The target is anaerobic sulfite reductase subunit C from Negativicutes, or possibly one domain of it.

Target sequence: MIEQNNVIKQHGRIEQRQTGFVAVRIRTIAGNLTSSQLRKVADLCDKYGRGQLHITTRQSVEIHWVQEHRLNILLQEIHDLGLLLAVRGPRVLTVIACPGRGLCQRGISDTVLLAAQLNELMVGHELPGKTKIALSGCPNSCAKPQISDIGLHGVTIPAVAAGCAGCNSCVQGCKAEAIKVQQYVPHIDSNKCVGCGICIKNCPQQAVVARRRGYAVYVGGKIGRTPMLGTKILSAIPEQEAVFYIQAILDVYNRLSFKGERIGTAIKRIGVETFRQEILTQTEPL

Starting minibinder: QEEKYREEALKAIKKAKEQVPPDNEVLLRFFRFFARRIKRAKNLKNMKQIFKQFKKELKFFGLKVQ

Co-folded model of the target and the binder:
Amino acid sequence: MIEQNNVIKQHGRIEQRQTGFVAVRIRTIAGNLTSSQLRKVADLCDKYGRGQLHITTRQSVEIHWVQEHRLNILLQEIHDLGLLLAVRGPRVLTVIACPGRGLCQRGISDTVLLAAQLNELMVGHELPGKTKIALSGCPNSCAKPQISDIGLHGVTIPAVAAGCAGCNSCVQGCKAEAIKVQQYVPHIDSNKCVGCGICIKNCPQQAVVARRRGYAVYVGGKIGRTPMLGTKILSAIPEQEAVFYIQAILDVYNRLSFKGERIGTAIKRIGVETFRQEILTQTEPL
Amino acid sequence: QEEKYREEALKAIKKAKEQVPPDNEVLLRFFRFFARRIKRAKNLKNMKQIFKQFKKELKFFGLKVQ
Repeated sequence: MIEQNNVIKQHGRIEQRQTGFVAVRIRTIAGNLTSSQLRKVADLCDKYGRGQLHITTRQSVEIHWVQEHRLNILLQEIHDLGLLLAVRGPRVLTVIACPGRGLCQRGISDTVLLAAQLNELMVGHELPGKTKIALSGCPNSCAKPQISDIGLHGVTIPAVAAGCAGCNSCVQGCKAEAIKVQQYVPHIDSNKCVGCGICIKNCPQQAVVARRRGYAVYVGGKIGRTPMLGTKILSAIPEQEAVFYIQAILDVYNRLSFKGERIGTAIKRIGVETFRQEILTQTEPL
Repeated sequence: QEEKYREEALKAIKKAKEQVPPDNEVLLRFFRFFARRIKRAKNLKNMKQIFKQFKKELKFFGLKVQ
């Protein structure tokens, strides 16, 4: 709906159906709260709400049933407690992330670190349209990077080394059916490989090794009434360069897009390869 | 006003680059990237946003704008 009734667009303020009430959304970093932060949010919920919290699909926490005339006092207390408000409008929104390498057995990438970096550097920056960023630690894609405006998941690119004993452990573990062992040599089809790294884990002879670890990068996904899957524009960027590439994607989007246009809409208009080349031009050494 | 800000931002990036050994390719790429971003910025508001990001990221390397 177009906001034509002069509704105030405050960060953290979420409309409720019930007249005189609003919800307040508190942002997390990668879905994480300390126990101290959680107690503070619970106390605010008892004081200003009805003692019940809602956890959103974007890893935020909502206090419902806040009387509208108490909103500004609540927002000030949230600020004073060092808690973060959810961001609204045409800008980088709250970044969602899975637990990643630090906790998840399948995690390749440190999604929590990247989410914290993006929260500090980019969340709230104005853009032609709202921009949702999702980070997964591996190709299982638990944070659904493929349906986000910008989505990253961890990848491990395998390589073949010497010493294969022909045991077929790599073949049996590869659900993408990307590996064959012939005459004591593993052969990996890079077109079928999803970059999960299981073949490396399963090789007792270390004949399959990690050539590179990093992030695959998708752009242009979204949900809603007209959902779109994102396009993979980068197959394996170094983990430490993720902030750099995300900044470049946002710059290109900002420069080439119309007001109100989401990244995916701009890509359909401009062409995927044109968009990709603009990102590469932005990131190349001068 | 926009061009004046661009010139001052580029000067600040260049001055910060002088704090860094010339063989540190990671930092040299960082400075080139931000210089390019300032040169190609959409407008004054965007340039100010980019320069704020530059100052924040420079702190990750233990450096400051002078």

Every structure and binding outcome here is a computational prediction, not a measurement.

## Mutant 1: R29F+R40E

Both changes fall in the binder's second helix. Arg29 forms a salt bridge with target Glu241, rests on Phe244 and hydrogen-bonds to the Thr283 backbone. Arg40 pairs with target Glu278, hydrogen-bonds to Gln282 and lies against the like-charged Arg255.

Per the model, R29F+R40E probably impairs recognition severely. No reliable bound structure emerges, and losing either salt bridge could be responsible. The starting design remains the running best.

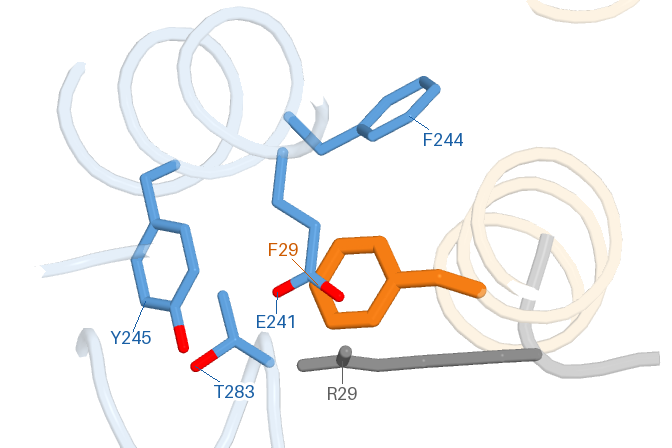
R29F beside target Glu241, Phe244 and Thr283, with the old side chain gray, the new one orange and target residues blue. Dashes in these pictures mark polar contacts in a single prediction; the text goes by what most predictions agree on, which may be fewer bonds.

## Mutant 2: R40E

Here only Arg40, the partner of target Glu278 and Gln282, changes. With R40E, the predicted hold on the target loosens drastically, again without a dependable pose. This reversal is damaging on its own, probably because it turns attraction to Glu278 into repulsion.

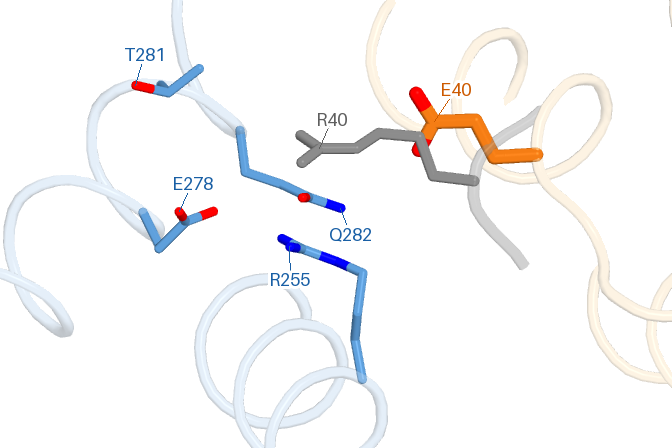
R40E with target Arg255, Glu278 and Gln282.

## Mutant 3: V26L+E57Q

Val26, in helix 2, has no lasting target contact. Glu57, in helix 3, leans on target Leu121 and hydrogen-bonds to Gln247.

According to the prediction, V26L+E57Q makes the binder far better at holding the target, and it becomes the running best. Gln57 keeps the same partners and Leu26 makes no steady contact, while binder Phe30 takes Arg29's place against target Phe244. A neutral amide may suit the greasy Leu121 better than a charge does, but neither change can be credited separately.

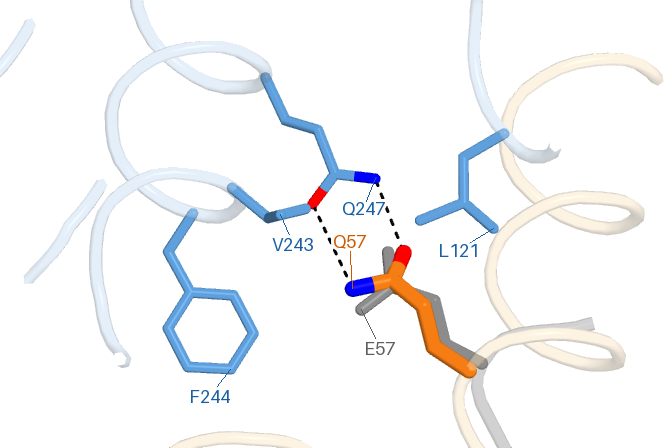
E57Q with target Leu121, Phe244 and Gln247.

## Mutant 4: F34G

Phe34, in helix 2, only grazes target Gln247. F34G is predicted to hurt binding and is dropped. Gly34 has no steady target contact, and binder Gln49 loses target His125 and Glu126. Glycine may destabilize the helix or remove bulk that supports the interface from behind.

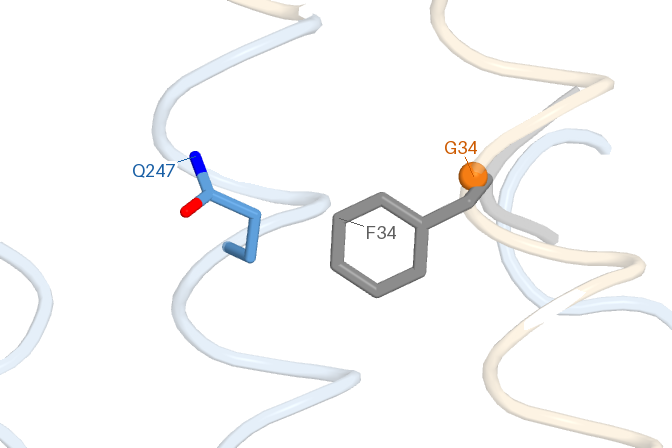
F34G near target Gln247.

## Mutant 5: F33N+R40K+Q49L+I50Y

Phe33, in helix 2, nestles among target Phe244, Gln247, Gln282 and Thr283, and Arg40 pairs with Glu278. In helix 3, Gln49 contacts target His125 and the Glu126 backbone, while Ile50 brushes Asp251.

Per the model, this combination probably impairs recognition badly, leaving no credible pose. Losing an aromatic ring and Gln49's hydrogen bond could both matter, but the causes cannot be separated.

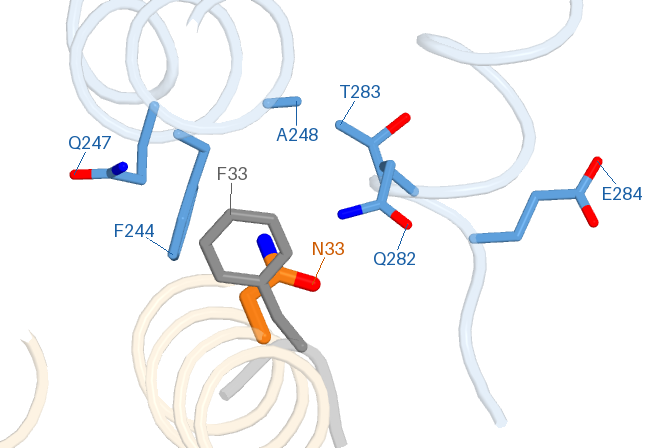
F33N among target Phe244, Gln247, Gln282 and Thr283.

## Mutant 6: F60M

Phe60, in helix 3, scarcely reaches target Leu121. With F60M, the modelled hold tightens, giving a new running best. Met60 settles against target Glu120 and Leu121, suggesting that a flexible hydrophobic chain follows this surface better than a rigid ring.

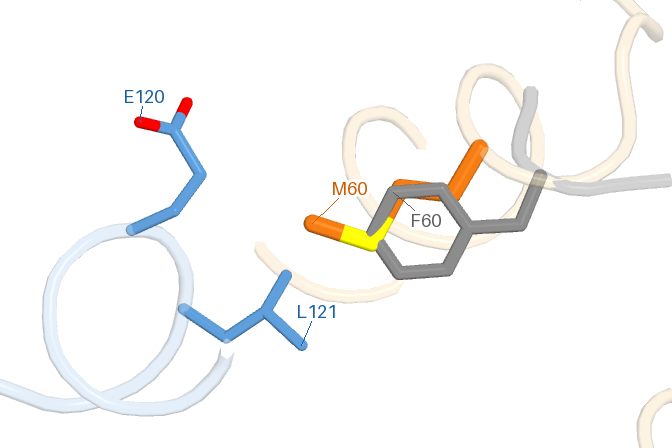
F60M beside target Glu120 and Leu121.

## Mutant 7: A35P+Q57A

Ala35, in helix 2, has no stable target contact, whereas Gln57 engages target Leu121 and Gln247. According to the prediction, A35P+Q57A makes the binder worse at holding the target, so it is set aside. Ala57 hardly reaches Leu121 and loses the hydrogen bond to Gln247. Pro35 stays off the target but may kink its helix, so either could be at fault.

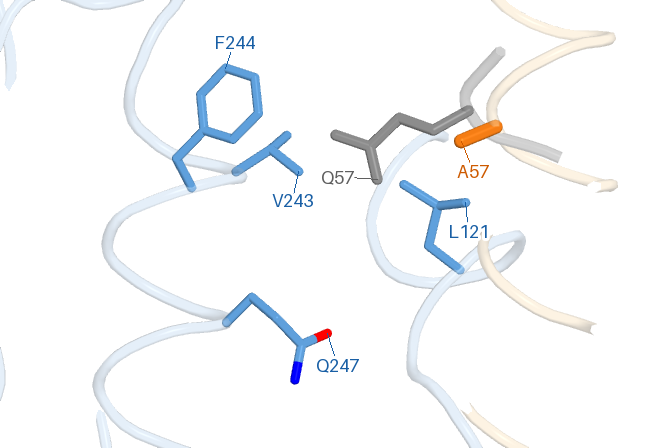
Q57A with target Leu121 and Gln247.

## Mutant 8: E18K+K42N+N46M+K52D

Glu18 in helix 1 and Lys52 in helix 3 make no steady target contact. Lys42, in the loop before helix 3, touches target Asn254 and hydrogen-bonds to its backbone. Asn46, in helix 3, skims target His125 and Asn254.

These changes are predicted to help binding, and all join the running best. Met46 lies across target Asp251, Asn254 and Arg255, and Asn42 bonds to the Arg255 backbone. Asp52 just reaches target His125, while Lys18 stays clear. Fuller packing and less positive charge near Arg255 are plausible reasons, though neither is isolated.

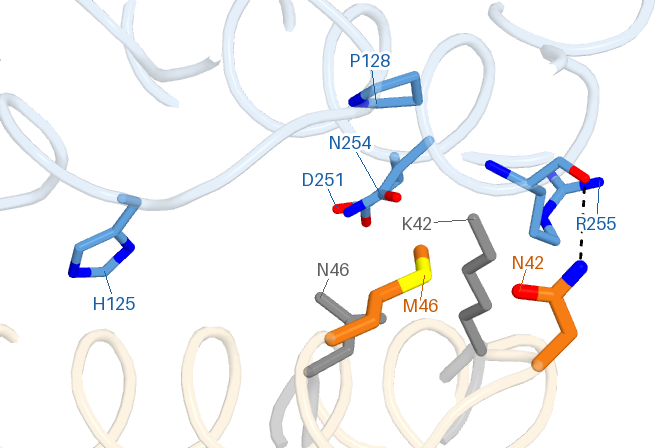
K42N and N46M with target Asp251, Asn254 and Arg255.

## Mutant 9: R32E+Q57Y

Arg32, in helix 2, has no persistent target contact at this stage, and Gln57 still meets target Leu121 and Gln247. Per the model, R32E+Q57Y probably impairs recognition greatly.

Tyr57 touches target Leu121 and Val243 but gives up the Gln247 hydrogen bond. Glu32 bonds to the backbone of target Leu286, which binder Arg29 releases. The new contacts apparently fail to repay the lost ones.

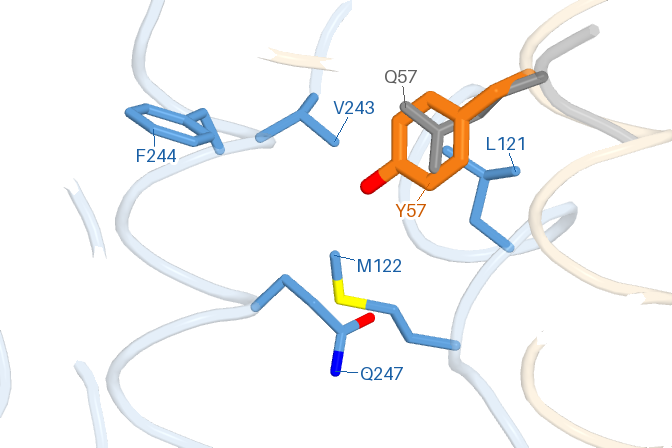
Q57Y with target Leu121, Val243 and Gln247.

## Mutant 10: R32G+R40Q

Arg32 again starts without a steady partner, while Arg40 contacts target Arg255, Glu278 and Gln282. With R32G+R40Q, the computed hold loosens sharply.

Gln40 keeps the hydrogen bond to Gln282 but loses the salt bridge, and Gly32 only brushes target Leu286. The missing charge is a likely cause, though glycine may also weaken the helix.

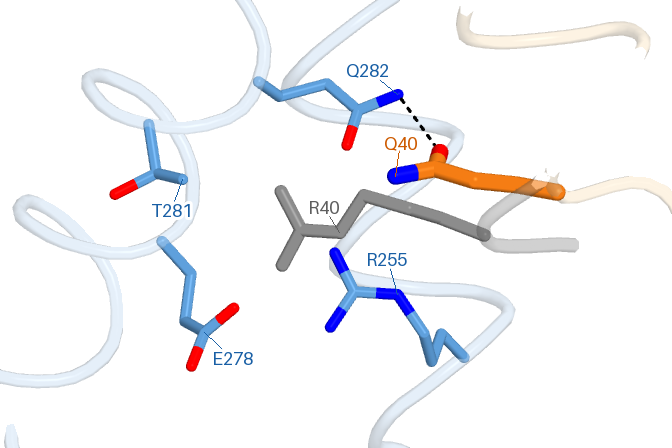
R40Q with target Arg255, Glu278 and Gln282.

## Mutant 11: F33Y+D52E

Phe33 sits among target Phe244, Gln247, Gln282 and Thr283, and Asp52 lightly touches His125. According to the prediction, F33Y+D52E makes the binder much worse at holding the target, with no trustworthy pose. Both changes look conservative. Tyrosine's hydroxyl may not fit a snug site, but a role for Glu52 cannot be excluded.

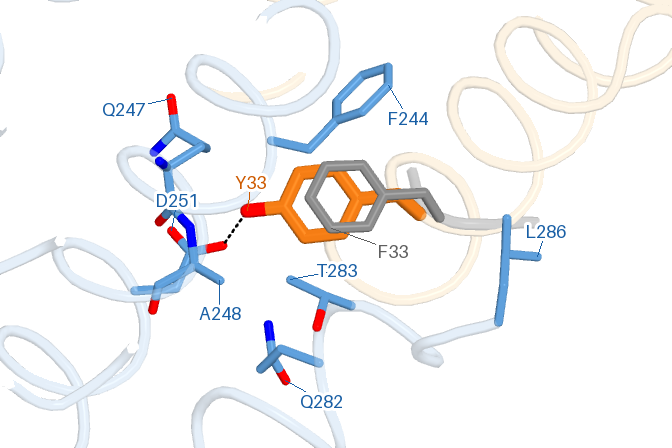
F33Y among target Phe244, Gln247, Gln282 and Thr283.

## Mutant 12: K14R+R36K

Lys14, in helix 1, has no regular target contact. Arg36, in helix 2, rests on target Gln282 and Glu284 and bonds to the Gln282 backbone.

K14R+R36K is predicted to help binding and becomes the running best. Lys36 forms a salt bridge with target Glu284, bonds to the Thr281 backbone and touches Pro285. Arg14 remains off the interface, so the new charge pair is the likelier explanation, although it is not tested alone.

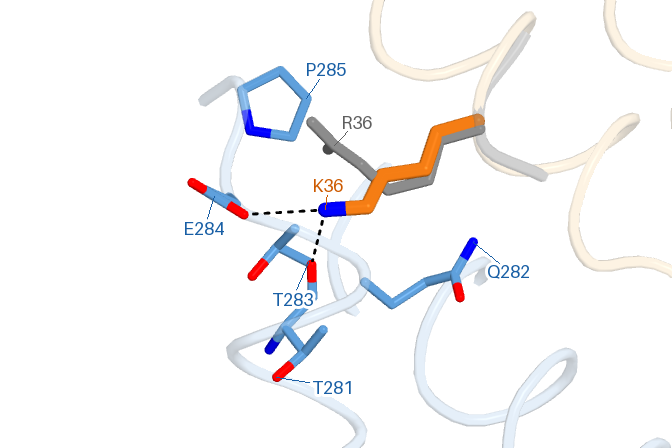
R36K with target Thr281, Gln282, Glu284 and Pro285.

## Mutant 13: R40N+N42K

Arg40 holds target Glu278 and Gln282, and Asn42 bonds to the Arg255 backbone. Per the model, R40N+N42K probably impairs recognition severely.

Asn40 keeps no steady target contact, and Lys42 returns to the backbone of target Asn254. Earlier designs tolerate Lys42, which points toward the short, uncharged Asn40 as the main problem.

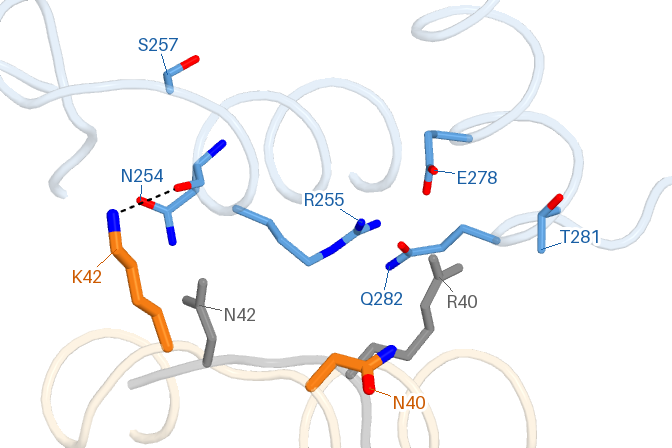
R40N and N42K with target Asn254, Arg255, Glu278 and Gln282.

## Mutant 14: Q49H

Gln49 lies against target His125 and hydrogen-bonds to the Glu126 backbone. With Q49H, the predicted hold loosens greatly.

His49 touches and bonds to His125 but loses the backbone link, and binder Lys45 no longer rests on Glu126. The stiffer ring probably cannot place a hydrogen bond where glutamine does.

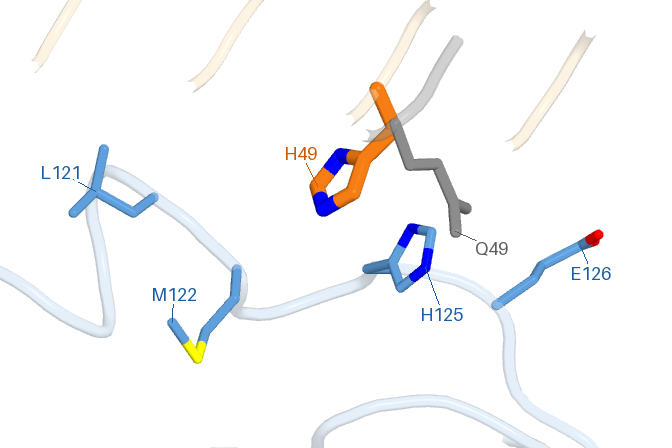
Q49H with target His125 and Glu126.

## Mutant 15: F33L+R40I+M46F+Q49S

Phe33 contacts target Phe244, Gln247 and Thr283, and Arg40 pairs with Glu278. Met46 covers target Asp251, Asn254 and Arg255, while Gln49 meets His125 and Glu126.

According to the prediction, these changes make the binder far worse at holding the target, and no convincing pose remains. Several anchors are altered together, so none can be singled out.

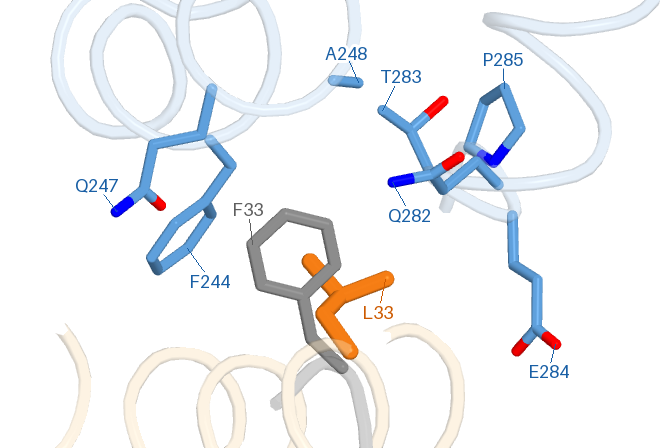
F33L among target Phe244, Gln247 and Thr283.

## What the predictions favor

The best design overall is mutant 12, carrying K14R+E18K+V26L+R36K+K42N+N46M+K52D+E57Q+F60M. It is predicted to bind far better than the start, with a confidently modelled interface.

Final sequence: QEEKYREEALKAIRKAKKQVPPDNELLLRFFRFFAKRIKRANNLKMMKQIFDQFKKQLKMFGLKVQ

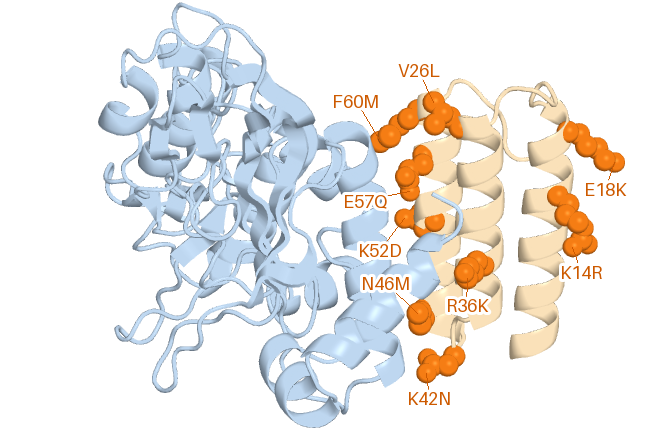
The final complex, with the target pale blue, the binder pale orange and side chains that differ from the start as orange spheres.

On binder helix 2, the predictions favor phenylalanines at 30 and 33 against target Phe244, with positive residues nearby: Lys36 for target Glu284, Arg37 for Asp251 and Arg40 for Glu278. Arg37 and Phe30 are never varied, so their case rests on contacts alone.

In the loop and helix 3, they favor Asn42 by the target's Arg255 backbone and Lys45 by Glu126. Glutamines at 49, 53 and 57 supply hydrogen bonds to target Glu126, His125 and Gln247. Flexible methionines suit position 46, over target Asp251, Asn254 and Arg255, and position 60, over Glu120 and Leu121.

The clearest things to avoid, each tested alone, are a negative charge at 40, histidine at 49 and glycine at 34. Every mutant that replaces Phe33, Arg40 or Gln57 is also predicted to bind worse, though usually with other changes sharing the blame.